Scientist: The target is a DUF551 domain-containing protein from Morganellaceae. Its site consists mostly of strands and loops, with exposed hydrophobic side chains and several charges. The binder is an antibody Fv, numbered sequentially along each chain.

Target: MQGANWVKCSEKNPERVKFILFYAGGETHAGWMLEEGCGFYSIKISKWFDYSDVTYWCDLPLPPTPEGE

Starting design: VH: QVQLLQSGAELVRPGASVTLSCKASGYNFAFYPTHWVKQTPVRGLDWIGAFLPFVDHTASNQKVKGRAILTADKSSSTAYMELRSLTSEDSAVYYCTRPGGKPSDTVWGTGTTVTVSS VL: DVLMTQTPLSLPVSLGGQASISCRSSQSLLLGDGYTVLEWYLQKPGQSPKLLIYKGSNRLSGVPDRFSGSGSGTDFTLKISRVETEDLGVYYCFQDLQIPYTFGGGTKLEIK

Computed backbone of the complex, before any changes:
């Protein structure tokens, strides 16, 4: 698995309500952005971060291809 | 507007179970966690847990694991908390709350009083 | 568990006076780059709790500037200048950094 391609929120927002990784409070979180300018939800700590507190995001890696497909 | 409407007061016997409901309106229920908080005069506010329908995720206080079951019905936008094996220490006001994407958007229900009579 | 210790439990004040409420956590509430995961709530009699301060010091929209949150790491303070009758009730500090999330024991602000 290669490292994540982090994207600055100032350059491009993630797709709404898509499962992503994001960086907030000096830590990586899994979750989603609700709407541009709203907030990001962290599953790890069950908490919303304000949009302005999130600096980077990236897509989750694609799942491995199931054997025997 | 955004509202959380909680079910009415409950009077129950020790050892029984009760299910409390929290009906949400004014927002997309599936994408927000609903939290449950217990309040007694002596202990104040105690966090019980949260359920997030979008990913079927539960986070809960270990002290109530197995006794407090958190669920939701997305079609009715209703969160549920079942409390099992009730004792007098479960007598309390129970709130549901939904934190917002912005802190100013956080909403609390009106509370449900549960009385466990001996 | 993160233990949240609030003092005092009861705080009588004169109208127009000042109040200071302390909250201590058993573990640091700082995330990796200084983000503080600490909130202050007010519960007025007969009402649900309401958020006042988030991130340790940020006032929610509509909260008067006579409310001031400060502190670092494990020691936090809520100060209220020029106390008014609408400020009376029970104040709680709260952390949602680590499950189980925990509240302080509460501080009842009341008139002398």
């Amino acid at each position: 698995m290669q490292g994540a391609n982090w994207v600055k929120c100032s350059e491009k927002n993630p797709e709404r309500v898509k499962f992503i990784l994001f960086y907030a409070g000096g830590e990586t979180h899994a979750g989603w952005m609700l709407e541009e300018g709203c907030g990001f939800y962290s599953i790890k700590i069950s908490k919303w971060f304000d949009y302005s507190d999130v600096t980077y995001w990236c897509d989750l890696p694609l799942p491995p291809t199931p054997e025997g497909e | 507007q955004v509202q959380l409407l909680q079910s009415g007061a409950e009077l129950v016997r020790p050892g029984a179970s009760v299910t409390l409901s929290c009906k949400a309106s004014g927002y997309n229920f599936a994408f927000y966690p609903t939290h449950w908080v217990k309040q007694t005069p002596v202990r104040g506010l105690d966090w019980i847990g949260a359920f997030l329908p979008f990913v079927d995720h539960t986070a809960s206080n270990q002290k109530v694991k197995g006794r407090a079951i958190l669920t939701a019905d997305k079609s009715s936008s209703t969160a549920y908390m079942e409390l099992r094996s009730l004792t007098s220490e479960d007598s309390a006001v129970y709130y549901c709350t939904r934190p917002g994407g912005k802190p100013s958007d956080t909403v609390w229900g009106t509370g449900t009083t549960v009385t466990v009579s001996s | 568990d993160v233990l949240m210790t609030q003092t005092p439990l009861s705080l009588p004040v004169s109208l127009g006076g000042q109040a200071s409420i302390s909250c201590r956590s058993s573990q640091s509430l700082l995330l990796g780059d200084g983000y503080t995961v600490l909130e202050w709530y007010l519960q007025k009699p007969g009402q649900s709790p309401k958020l006042l301060i988030y991130k340790g010091s940020n006032r929610l929209s509509g909260v008067p500037d006579r409310f001031s949150g400060s502190g670092s790491g494990t020691d936090f303070t809520l100060k209220i200048s020029r106390v008014e009758t609408e400020d009376l009730g029970v104040y709680y500090c709260f952390q949602d950094l680590q499950i189980p999330y925990t509240f302080g024991g509460g501080t009842k602000l009341e008139i002398k």

Colleague: Every structure and binding outcome here is a computer prediction, and none is measured.

Scientist: Heavy-chain Phe31 rests on target Val17. Does p.Phe31Tyr impair binding?

Colleague: No, predicted binding is left intact. Tyrosine also reaches target Leu34, to no evident benefit, so phenylalanine stays.

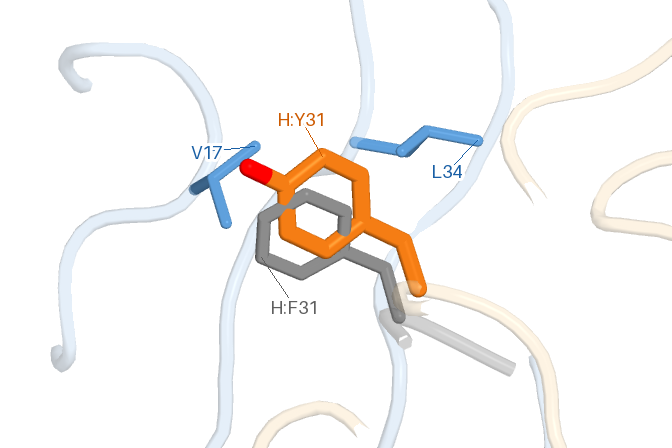
Heavy-chain p.Phe31Tyr beside target Val17 and Leu34, with the old side chain gray, the new one orange and target residues blue. Each close-up shows one of several predicted models, with close polar atoms joined by dashes; only those that persist from model to model count as bonds in the text.

Scientist: Heavy-chain Gly101 only grazes the target around Cys38 and Trp48. Would p.Gly101Pro bind better or worse?

Colleague: Better, by prediction, and it becomes the working design. Proline lies against target Leu34, Cys38, Gly39 and Trp48, although light-chain Val37 leaves target Lys47. The ring probably fills a gap and stiffens CDR-H3.

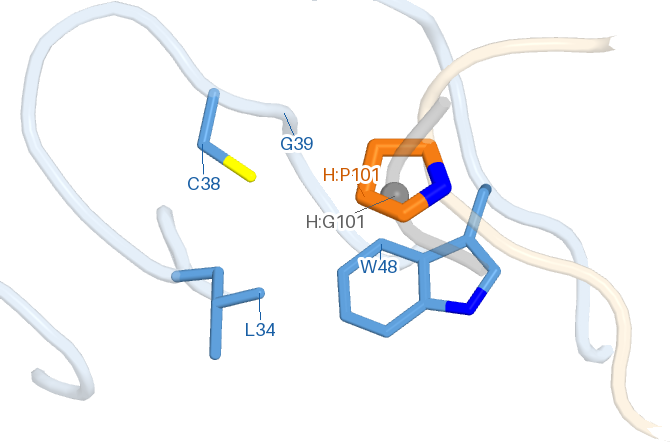
Heavy-chain p.Gly101Pro with target Leu34, Cys38, Gly39 and Trp48.

Scientist: Light-chain Leu31 touches target Gly25. After p.Leu31Asp, does the binder attach better?

Colleague: Yes, it is predicted to, and the edit is kept. Aspartate still touches Gly25, while light-chain Tyr35 loses target Phe49 and Asp53. These contacts don't explain the gain.

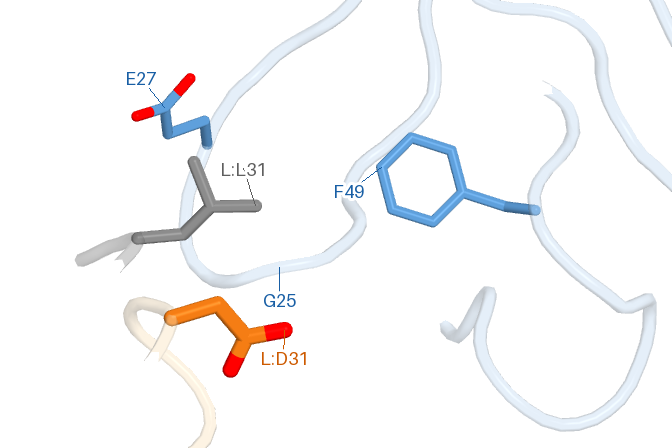
Light-chain p.Leu31Asp near target Gly25, Glu27 and Phe49.

Scientist: Heavy-chain Phe54 meets target Val17 and Trp32. Is p.Phe54Leu affinity-enhancing, affinity-reducing or neutral?

Colleague: Neutral in the model, so the working design stands. Leucine keeps only Trp32, suggesting that an aromatic ring is dispensable here.

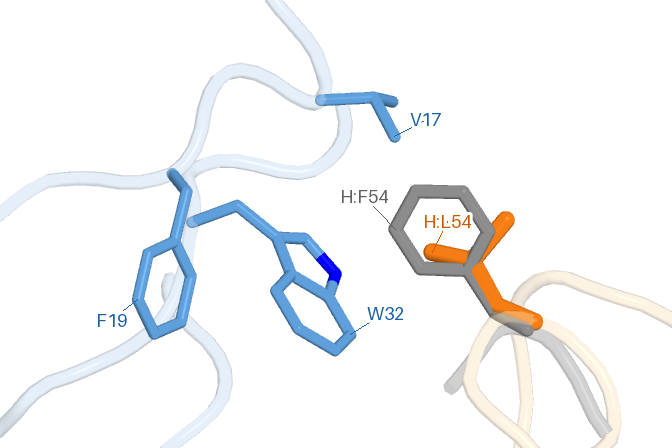
Heavy-chain p.Phe54Leu with target Val17, Phe19 and Trp32.

Scientist: Heavy-chain Tyr32 sits against target Leu34 and Trp48. Which way, if any, would p.Tyr32Met move binding?

Colleague: Downward, as computed, so tyrosine stays. Methionine reaches both partners, but heavy-chain Pro101 loses target Cys38. A flat ring may support this patch better than a flexible chain.

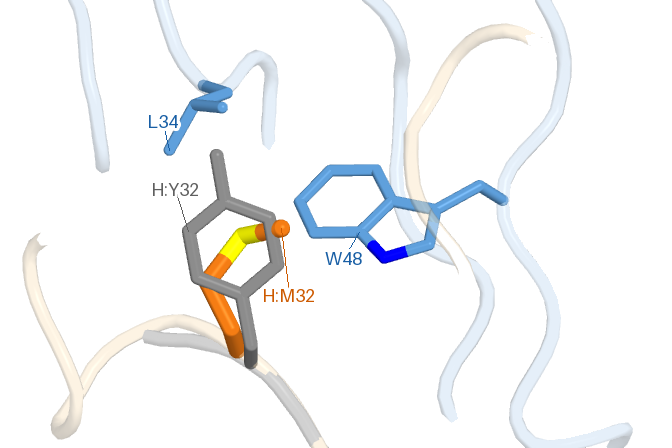
Heavy-chain p.Tyr32Met beside target Leu34 and Trp48.

Scientist: Light-chain Asp33 hydrogen-bonds to the backbone of target Gly25 and Gly26. Does p.Asp33Thr impair binding when paired with p.Tyr32Asn at that same heavy-chain tyrosine?

Colleague: Yes, predicted binding is impaired, and both are dropped. Threonine touches Gly25 without those bonds, and asparagine scarcely reaches target Leu34 and Trp48. Either loss could be responsible.

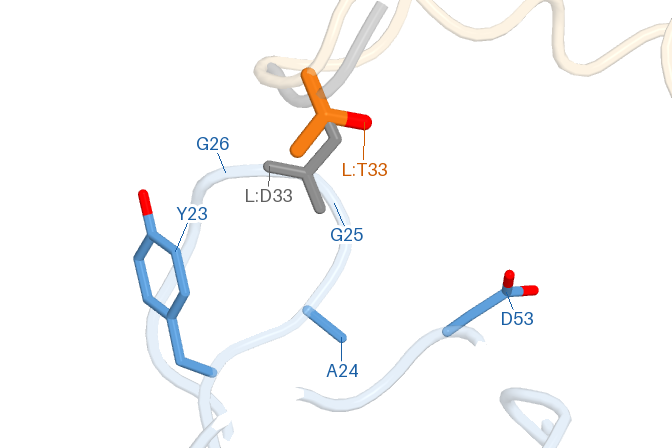
Light-chain p.Asp33Thr near target Tyr23, Gly25 and Gly26.

Scientist: Heavy-chain Phe31 and Phe54 share target Val17, and Phe54 also meets target Trp32. Would p.Phe31Leu with p.Phe54Leu bind better or worse?

Colleague: Better, the model says, and both join the working design. Leu31 spans target Val17 and Leu34, while Leu54 keeps Trp32. Since p.Phe54Leu alone is neutral, Leu31 seems to make the difference, at least in this pairing. Tyrosine reaches Leu34 too, so shape may matter more than contact alone.

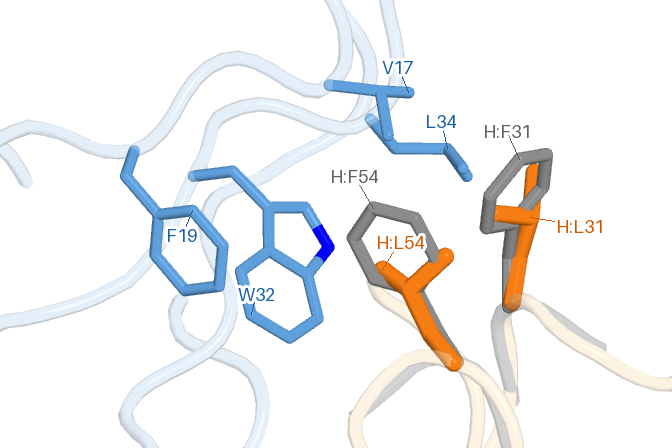
Heavy-chain p.Phe31Leu and p.Phe54Leu with target Val17, Phe19, Trp32 and Leu34.

Scientist: Heavy-chain Leu54 now touches target Trp32, and light-chain Asp31 touches target Gly25. Does reverting both, with p.Leu54Phe and p.Asp31Leu, improve attachment?

Colleague: No, this mutant is expected to attach less well and is set aside. Phenylalanine regains target Val17 and light-chain Tyr35 recovers its lost partners, but light-chain Gly32 loses its backbone hydrogen bond to Gly25. That bond may outweigh the added packing.

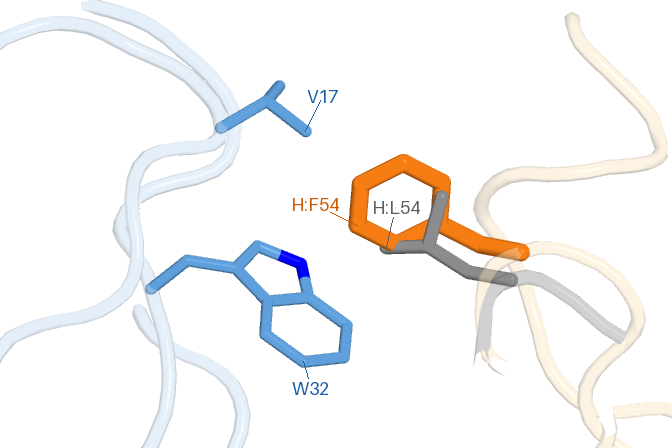
Heavy-chain p.Leu54Phe beside target Val17 and Trp32.

Scientist: Heavy-chain Leu31 covers target Val17 and Leu34, and light-chain Gly32 makes that backbone bond. How would you classify heavy-chain p.Leu31Phe with light-chain p.Gly32Gln?

Colleague: Affinity-reducing, by prediction, so neither is kept. Phenylalanine adds target Arg16, and glutamine keeps the bond while adding target Gly26 and Glu27. However, heavy-chain Pro101 loses target Leu34, and light-chain Asp33 loses its bond to target Gly25. The added bulk may displace neighbors.

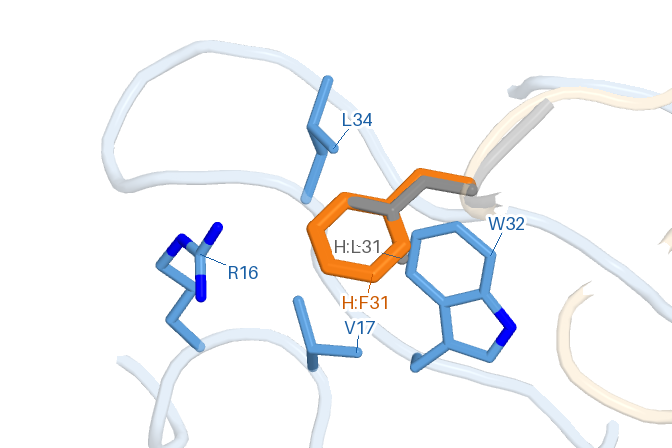
Heavy-chain p.Leu31Phe with target Arg16, Val17, Trp32 and Leu34.

Scientist: Take that heavy-chain leucine again, and light-chain Asp33, bonded to the target's glycine pair. Where would heavy-chain p.Leu31Glu with light-chain p.Asp33Ile move binding?

Colleague: Computed binding stays about level, and the working design is unchanged. Glutamate keeps target Leu34 and forms a salt bridge with target Arg16, while heavy-chain Leu54 picks up target Val17. Isoleucine touches target Gly25 but lacks aspartate's hydrogen bonds. Gains and losses may cancel.

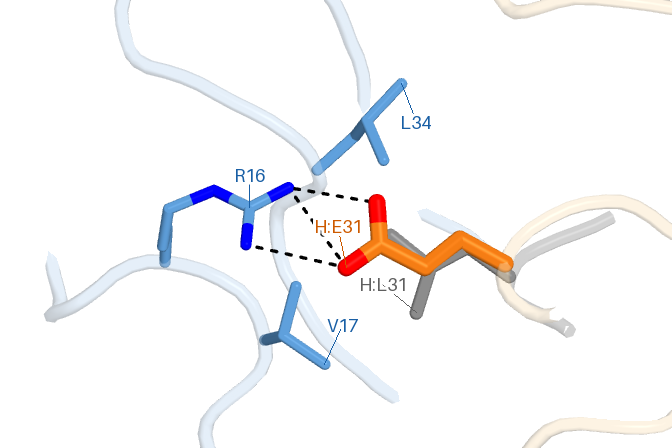
Heavy-chain p.Leu31Glu near target Arg16, Val17 and Leu34.

Scientist: Heavy-chain Pro33 nestles against target Tyr41 and Trp48. Does p.Pro33Leu impair binding?

Colleague: Yes, severely in the prediction, so proline stays. The model cannot place this mutant reliably, leaving no contacts to interpret. Proline's compact ring may both fit those aromatics and shape CDR-H1.

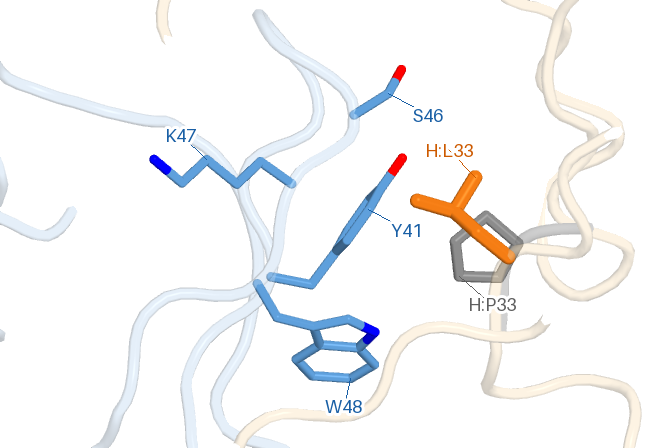
Heavy-chain p.Pro33Leu with target Tyr41, Ser46, Lys47 and Trp48.

Scientist: Heavy-chain Leu52 lies on target Trp32 and Tyr41. Would p.Leu52Asp bind better or worse?

Colleague: Neither; predicted binding is about the same, and leucine remains. Aspartate hardly meets either ring, but heavy-chain His35 gains a hydrogen bond to the backbone of target Ser46, which may compensate.

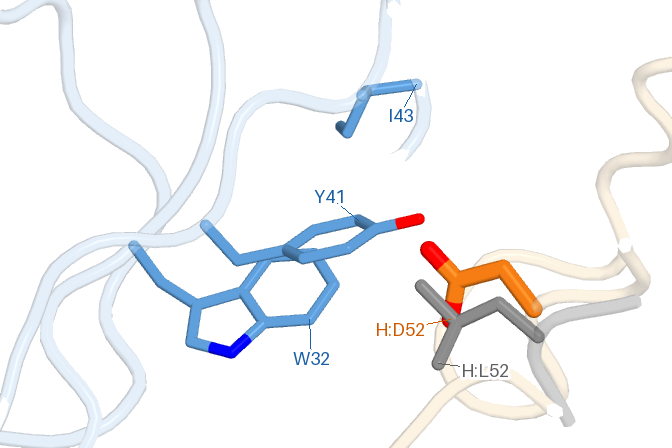
Heavy-chain p.Leu52Asp beside target Trp32, Tyr41 and Ile43.

Scientist: Light-chain Tyr101 hydrogen-bonds to the backbone of target Ile45 and Ser46. Is attachment better after p.Tyr101His?

Colleague: No, it is modelled as about equal, so tyrosine stays. Histidine keeps the Ile45 bond and rests against Ser46, so another polar ring apparently serves.

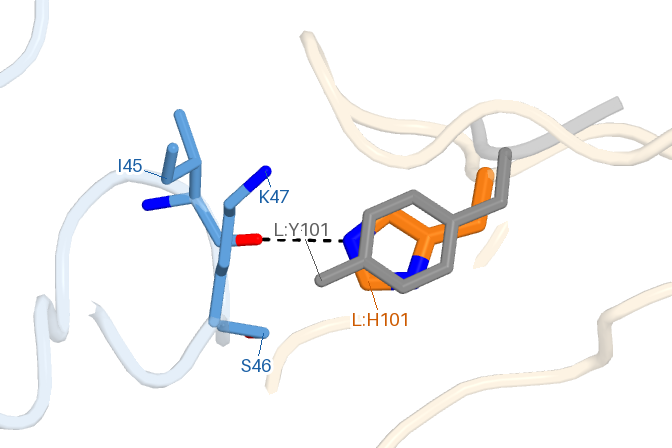
Light-chain p.Tyr101His near target Ile45, Ser46 and Lys47.

Scientist: Heavy-chain Leu52 contacts target Trp32 and Tyr41, and heavy-chain Val55 contacts target Phe19 and Trp32. How would you classify p.Leu52Met with p.Val55Ile?

Colleague: Affinity-enhancing, as computed, and both are carried forward. Each keeps its partners, isoleucine adds target Ile43, and heavy-chain Leu54 gains target Val17. CDR-H2 probably fits this hydrophobic patch more fully, though neither edit can be credited alone.

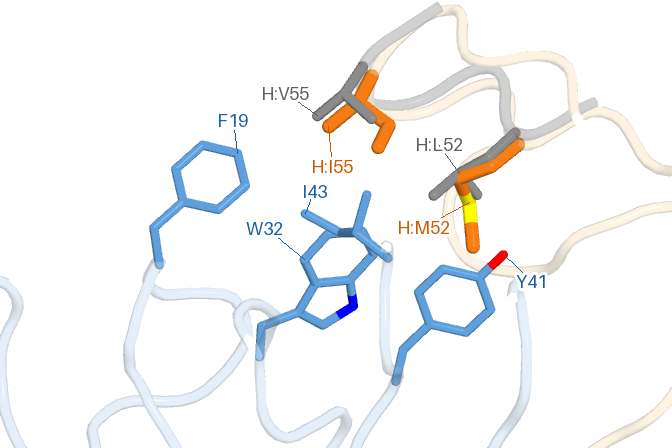
Heavy-chain p.Val55Ile and p.Leu52Met with target Phe19, Trp32, Tyr41 and Ile43.

Scientist: Heavy-chain Leu31 rests on target Val17 and Leu34, and the backbone of heavy-chain Pro99 hydrogen-bonds to target Trp48. Which way would p.Leu31Gly with p.Pro99Ile move binding?

Colleague: Sharply downward in the model, so both are discarded. The new residues only skim the target, the Trp48 bond disappears, and heavy-chain Pro101 loses Leu34. Lost packing and an altered CDR-H3 shape could each contribute.

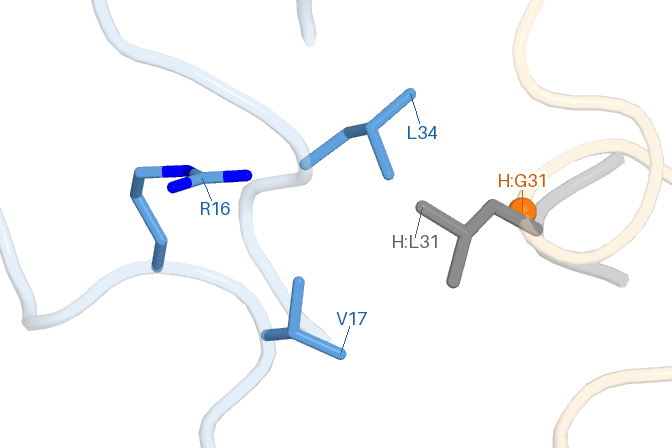
Heavy-chain p.Leu31Gly near target Arg16, Val17 and Leu34.

Scientist: Heavy-chain Met52 meets target Trp32 and Tyr41, and light-chain Ile99 meets target Ile45. Would p.Met52Phe with p.Ile99Thr bind better or worse?

Colleague: Far worse, by prediction, and neither is adopted. Both keep their partners, while heavy-chain Leu54 loses target Val17 and heavy-chain Pro101 gains target Cys38. Those shifts hardly explain the drop. Phenylalanine may crowd the rings, or polar threonine may suit Ile45 poorly.

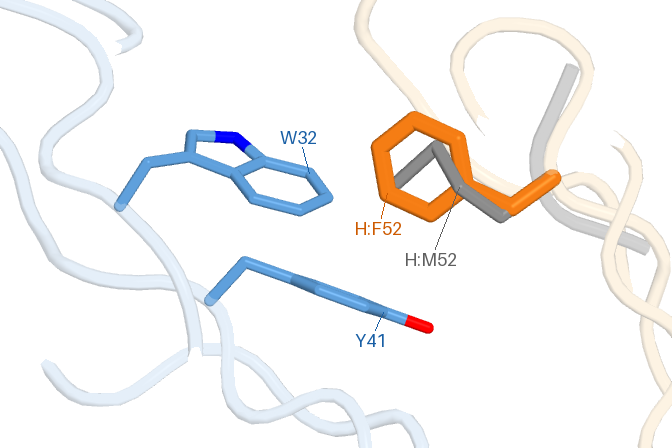
Heavy-chain p.Met52Phe beside target Trp32 and Tyr41.

Scientist: Which design is best overall?

Colleague: The one with heavy-chain p.Phe31Leu, p.Leu52Met, p.Phe54Leu, p.Val55Ile and p.Gly101Pro, plus light-chain p.Leu31Asp. It is predicted to bind far better than the start, with a confidently modelled interface.

Final design: VH: QVQLLQSGAELVRPGASVTLSCKASGYNFALYPTHWVKQTPVRGLDWIGAFMPLIDHTASNQKVKGRAILTADKSSSTAYMELRSLTSEDSAVYYCTRPGPKPSDTVWGTGTTVTVSS VL: DVLMTQTPLSLPVSLGGQASISCRSSQSLLDGDGYTVLEWYLQKPGQSPKLLIYKGSNRLSGVPDRFSGSGSGTDFTLKISRVETEDLGVYYCFQDLQIPYTFGGGTKLEIK

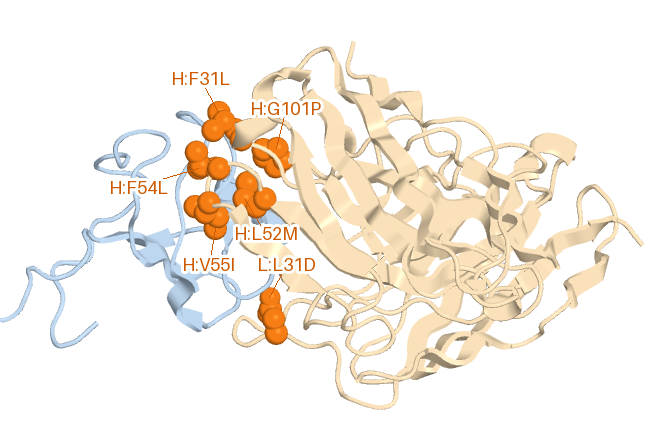
The final complex, with the target pale blue, the binder pale orange and side chains that differ from the start as orange spheres.

Scientist: What does this target want from a binder?

Colleague: The predictions favor close-fitting hydrophobic side chains. Aliphatic residues at heavy-chain 31, 52, 54 and 55 cover target Val17, Phe19, Trp32, Leu34, Tyr41 and Ile43, although acidic residues at 31 or 52 are tolerated in mutants that gain a polar contact. Around target Trp48, the preference is for heavy-chain Tyr32 and prolines at 33, 99 and 101.

The favored light chain is more polar, with Asp31, Gly32 and Asp33 along the target's Gly25 loop and a hydrogen-bonding ring at 101. Light-chain Asp96, light-chain Lys55 and heavy-chain Lys102 form salt bridges with target Lys47, Asp53 and Asp50, respectively, though no mutant tests them.

The predictions argue against replacing heavy-chain Pro33 or removing the ring of heavy-chain Tyr32. Paired edits also cast doubt on heavy-chain Gly31, Phe52 and Ile99, and on light-chain Gln32 and Thr99. Added bulk is best avoided where it costs neighboring residues their packing or backbone hydrogen bonds.